User: The target is the IIB subunit of a bacterial mannose/fructose/sorbose family PTS system.

Target sequence: MEIVLARIDDRLIHGQVATLWAKETKCNRIIVCNDEVANDQLRKTLLIQVAPPGVKANVLTIEKAIEVYKNPKYNSFKALLLFTNPTDVLKMVEGGVDIKSVNIGGMSFKDGKKMITNAVSVDEKDIEAFKKLHEMGIELEIRKVSSDPKIDLMSKI

Starting minibinder: SEDEAEQAALFGRDDPNRRLSKRQVFGILRGILRLKDREQALEFLDMLLDALKRGYADDRRFARQLQREFGGYPLMRDFFRRLQ

All structures and binding effects here are computed predictions, not laboratory measurements.

What does E6D do in the binder's first helix?

Reply: Glu6 has no lasting target contact, and shortening it leaves predicted affinity about level. Asp6 forms a salt bridge with target Lys73, perhaps offset by binder Gln7 and Leu10 losing their packing. The start remains the parent.

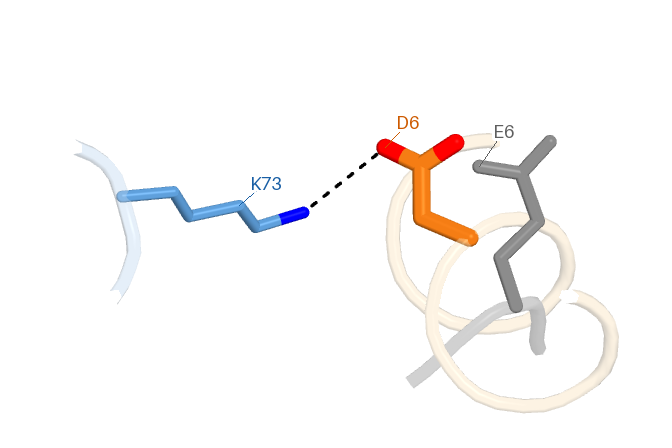
E6D near Lys73, with the old side chain gray, the new one orange and target residues blue. Each close-up shows one of several predicted models, with close polar atoms joined by dashes; the discussion ignores those that don't recur across predictions.

User: What about F44H with A51Y, in helix 3?

Reply: Phe44 rests against target Leu42, Arg43 and Leu46, while Ala51 grazes Gln49 and Val50. Predicted affinity falls sharply, and no reliable binding arrangement emerges. Polar histidine may suit the leucines poorly, or tyrosine may be too bulky.

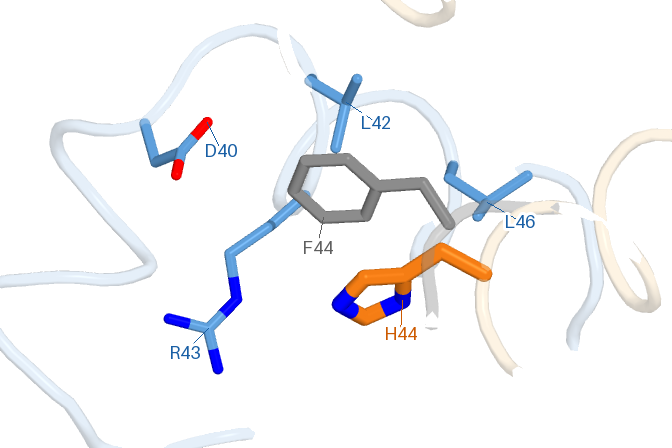
F44H beside target Asp40, Leu42, Arg43 and Leu46.

User: And E6D together with F11D?

Reply: Glu6 lacks a partner, but Phe11 covers a largely nonpolar target patch: Asn58, Leu60, Val68, Tyr74 and Phe77. This design is a better predicted binder and becomes the parent. Asp6 pairs with target Lys44, while Asp11 pairs with Lys73 and hydrogen-bonds to Tyr74.

Helix 1 sits differently: binder Leu10 takes over the patch, Gln7 and Ala9 gain hydrogen bonds, and Asp3 loses its salt bridge. Since E6D alone changes little, F11D seems necessary, possibly in cooperation with it.

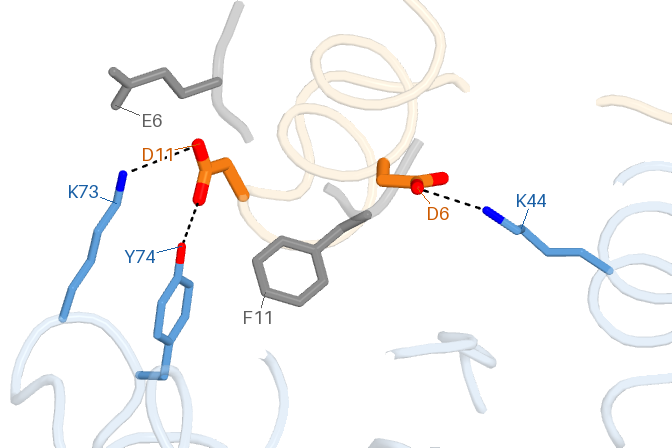
F11D and E6D near target Lys44, Lys73 and Tyr74, with the old binder overlaid on the new pose.

User: How does D50E with A51Y fare?

Reply: Asp50 lightly brushes target Val50, as Ala51 does Gln49. The pair is predicted to weaken binding greatly, leaving the binder's placement uncertain. Both designs containing Tyr51 suffer, which suggests crowding, though neither isolates it.

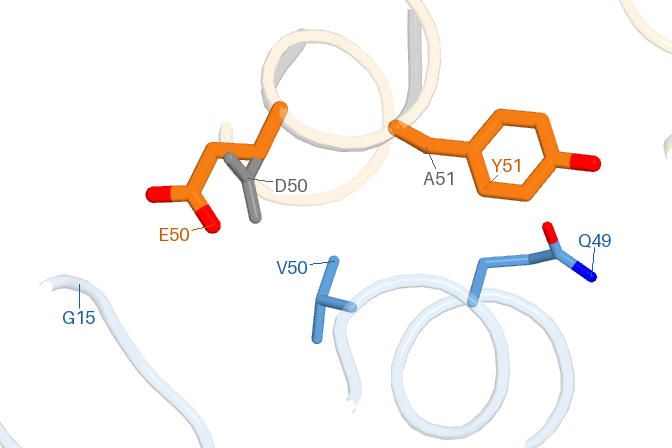
A51Y and D50E overlaid on the earlier pose, near target Gly15, Gln49 and Val50.

User: What happens with M47V and R54H, also in helix 3?

Reply: Met47 lies against target Leu46 and Leu47, and Arg54 skims Gln49, Val50 and Ala51. Predicted affinity falls. Val47 meets target Val50 instead, His54 has no lasting contact, and binder Phe44 loses target Leu42. Shorter side chains probably cost more than a new salt bridge from binder Glu43 to target Arg11 repays.

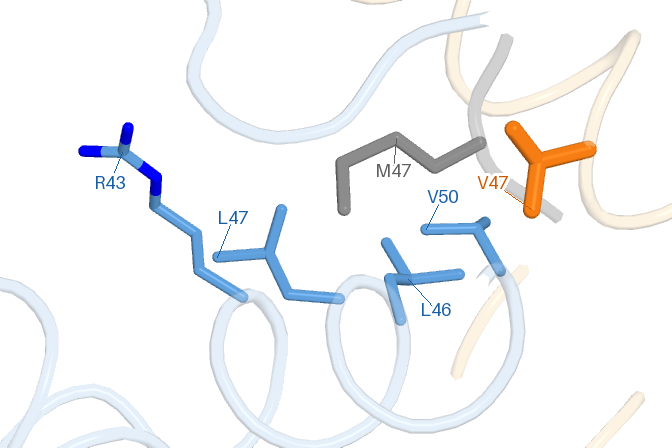
M47V among target Arg43, Leu46, Leu47 and Val50.

User: And E43Q with A51G?

Reply: In this parent Glu43 has no stable partner, and Ala51 just reaches target Gln49. The design is a poorer predicted binder. Neither replacement holds a contact. Glycine may destabilize the helix, or the lost charge may matter.

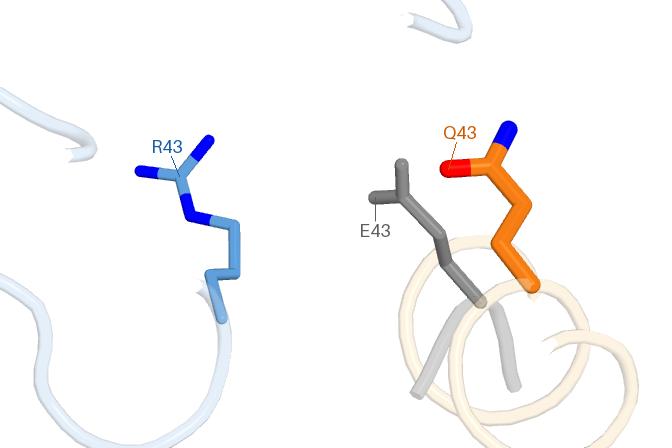
E43Q near target Arg43.

User: What does R19E do in the loop after helix 1?

Reply: Arg19 only grazes target Gln49. Reversing its charge is predicted to weaken binding. Glu19 makes no lasting contact, but so small a contact change hardly explains the result.

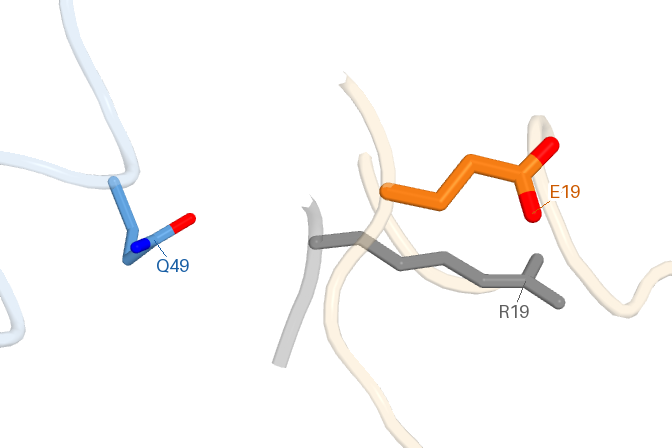
R19E near target Gln49.

User: What about its neighbor, with L20T?

Reply: Leu20 leans on target Gln49. Predicted affinity falls steeply with threonine, and the complex cannot be modelled with confidence. A shorter, more polar side chain probably cannot supply leucine's packing.

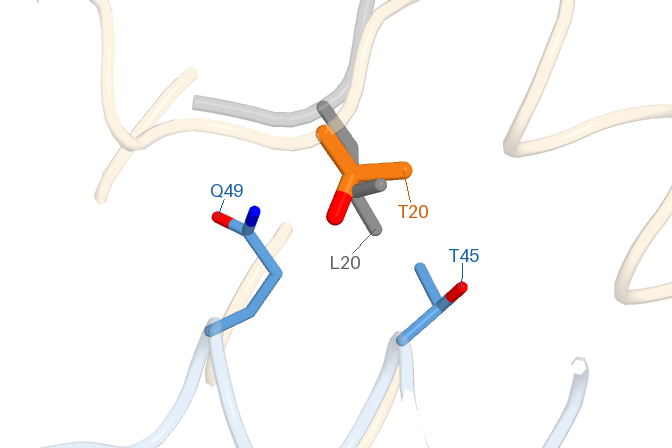
L20T beside target Thr45 and Gln49.

User: How do L10M and L33A do together?

Reply: Leu10 covers target Asn58, Leu60, Val68, Tyr74 and Phe77, and its backbone hydrogen-bonds to Arg29. Leu33, in binder helix 2, has no lasting target contact. Predicted affinity rises, making this the parent.

Met10 keeps the same partners, and Ala33 has none. Binder Arg18 gains a backbone hydrogen bond to target Gln49, and Ile28 reaches target Leu46, while Asp14 loses its salt bridge to target Lys56. Subtle repositioning may help, but neither mutation can take sole credit.

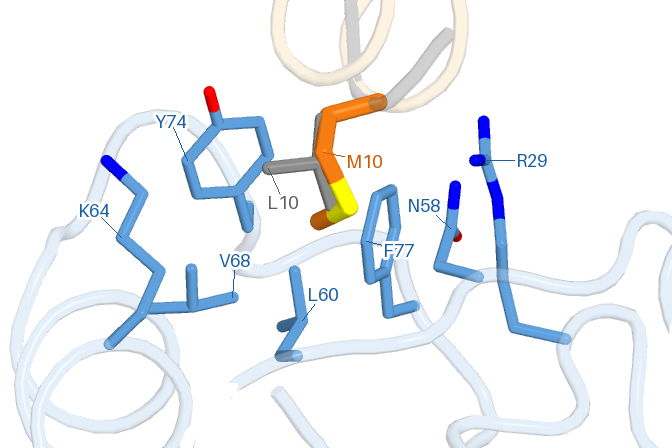
L10M amid target Arg29, Asn58, Leu60, Lys64, Val68, Tyr74 and Phe77.

User: What about D50I?

Reply: Asp50 makes only glancing contact with target Val50. This design is a much better predicted binder and becomes the parent. Ile50 settles against that valine, probably burying nonpolar surface that a carboxylate matches poorly.

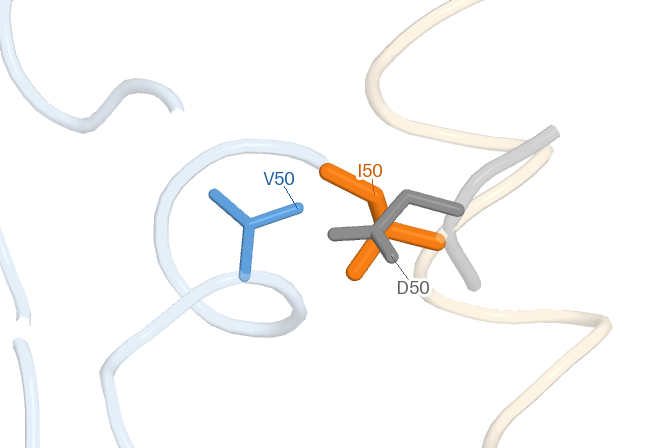
D50I beside target Val50.

User: And M10L with D11E?

Reply: Met10 covers the patch around target Val68, while Asp11 bonds with target Lys73 and Tyr74. Predicted affinity is essentially unchanged, so the parent stays. Leu10 keeps the patch except Leu60, and Glu11 retains the Lys73 salt bridge but loses the hydrogen bond. Preserving each position's chemistry appears sufficient.

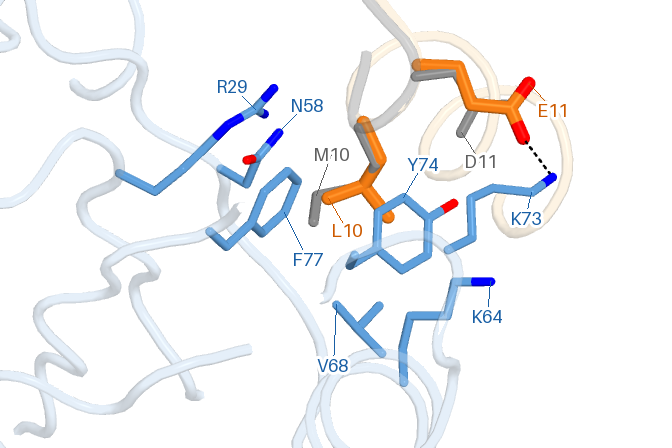
M10L and D11E near target Arg29, Asn58, Lys64, Val68, Lys73, Tyr74 and Phe77.

User: What follows from L20S with I50L?

Reply: Leu20 sits against target Gln49, and Ile50 against Val50. The result is a far poorer predicted binder. Ser20 hydrogen-bonds to Gln49, but binder Arg54 loses its bond to that residue's backbone, and Leu50 holds no contact. Lost packing at either position could be responsible, and the serine result echoes L20T.

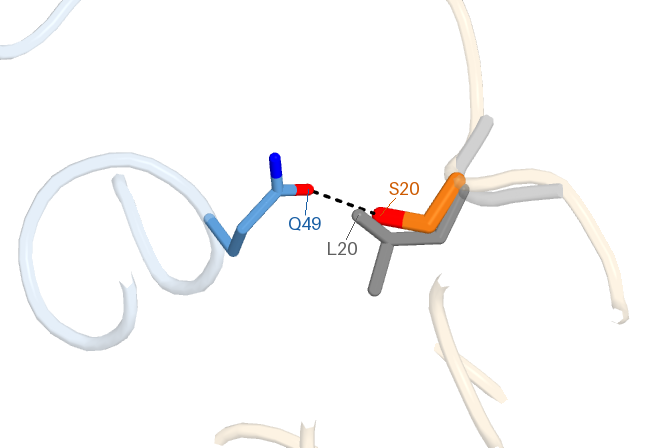
L20S near target Gln49, with the old binder overlaid on the new pose.

User: How about L35I, in the loop after helix 2?

Reply: Leu35 brushes target Leu42. Predicted affinity holds about steady, and the parent is kept. Ile35 touches Leu42 just as lightly, suggesting a peripheral position.

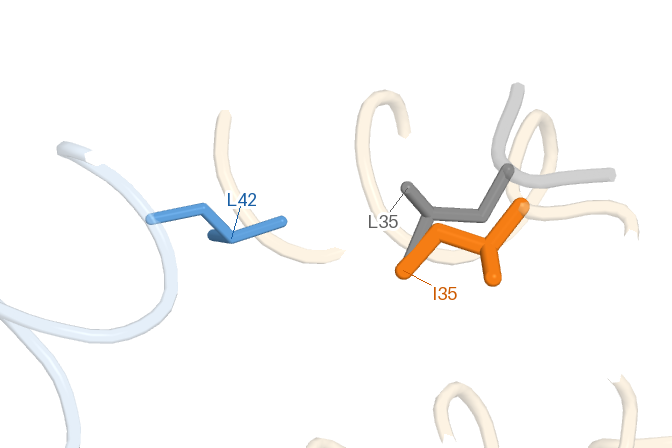
L35I near target Leu42.

User: And P16Y with E43Q?

Reply: Loop residue Pro16 skims target Ile48, Gln49 and Lys56, and Glu43 in this parent forms a salt bridge with target Arg43. Predicted binding scarcely changes, so neither mutation is kept. Tyr16 rests on Ile48, while Gln43 only grazes target Arg11 and Arg43. Added packing may balance the lost salt bridge.

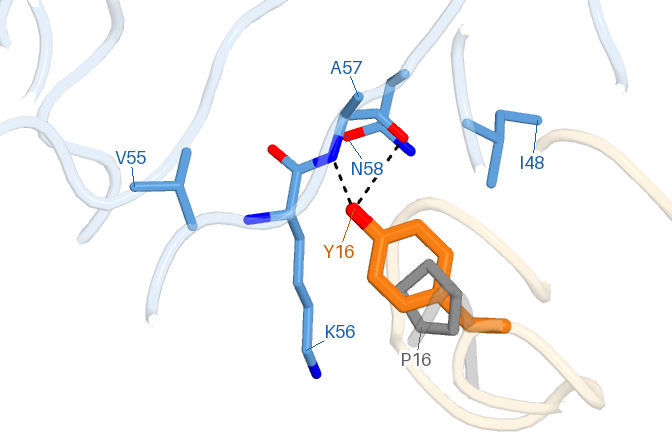
P16Y beside target Ile48, Val55, Lys56, Ala57 and Asn58.

User: What about P16I with I32M?

Reply: Pro16 has those same light contacts, and Ile32 in helix 2 just reaches target Leu42. These mutations are predicted to weaken binding. Ile16 lies against target Ile48 and Met32 brushes target Leu46, which binder Ile28 no longer contacts. Disturbed helix 2 packing is plausible, though either mutation could contribute.

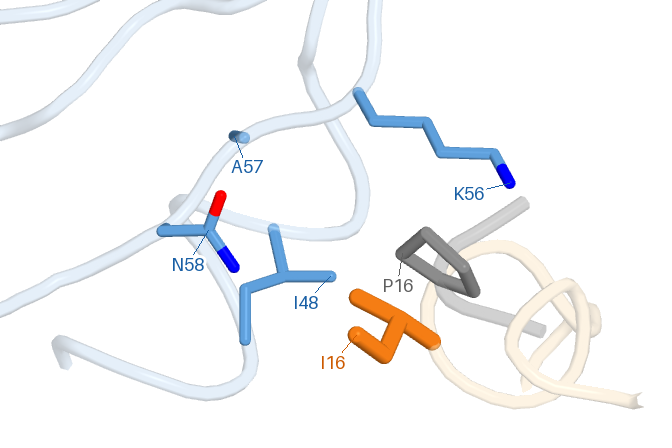
P16I beside target Ile48, Lys56, Ala57 and Asn58.

User: Which design is best overall, and what does this target want?

Reply: The design carrying E6D, L10M, F11D, L33A and D50I is best, a far better predicted binder than the start, with a confidently modelled interface.

Its sequence: SEDEADQAAMDGRDDPNRRLSKRQVFGILRGIARLKDREQALEFLDMLLIALKRGYADDRRFARQLQREFGGYPLMRDFFRRLQ

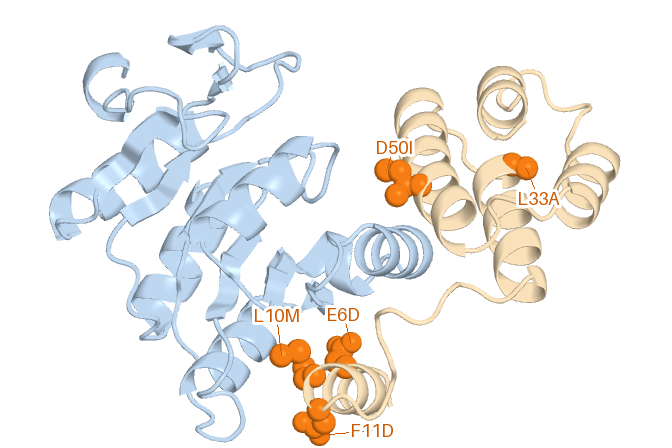
The final complex, with the target pale blue, the binder pale orange and side chains that differ from the start as orange spheres.

The predictions favor covering two nonpolar target surfaces. The patch around Leu60, Val68, Tyr74 and Phe77 takes methionine or leucine at binder position 10. Acidic residues at 6 and 11 flank it, pairing with target Lys44 and Lys73, while binder Gln7 adds hydrogen bonds.

The target helix bearing Leu42, Leu46, Leu47 and Val50 takes the binder's hydrophobic Ile28, Phe44, Met47, Leu48 and Ile50, with Ile50 giving the clearest individual gain. Around target Gln49, the predictions favor leucine at binder position 20, a small alanine at 51, and arginine at 19 and 54, the latter reaching the target backbone.

They disfavor small polar residues at 20 and glutamate at 19. On the weaker evidence of paired mutations, they also argue against tyrosine or glycine at 51, histidine at 44, and shorter side chains at 47 and 54.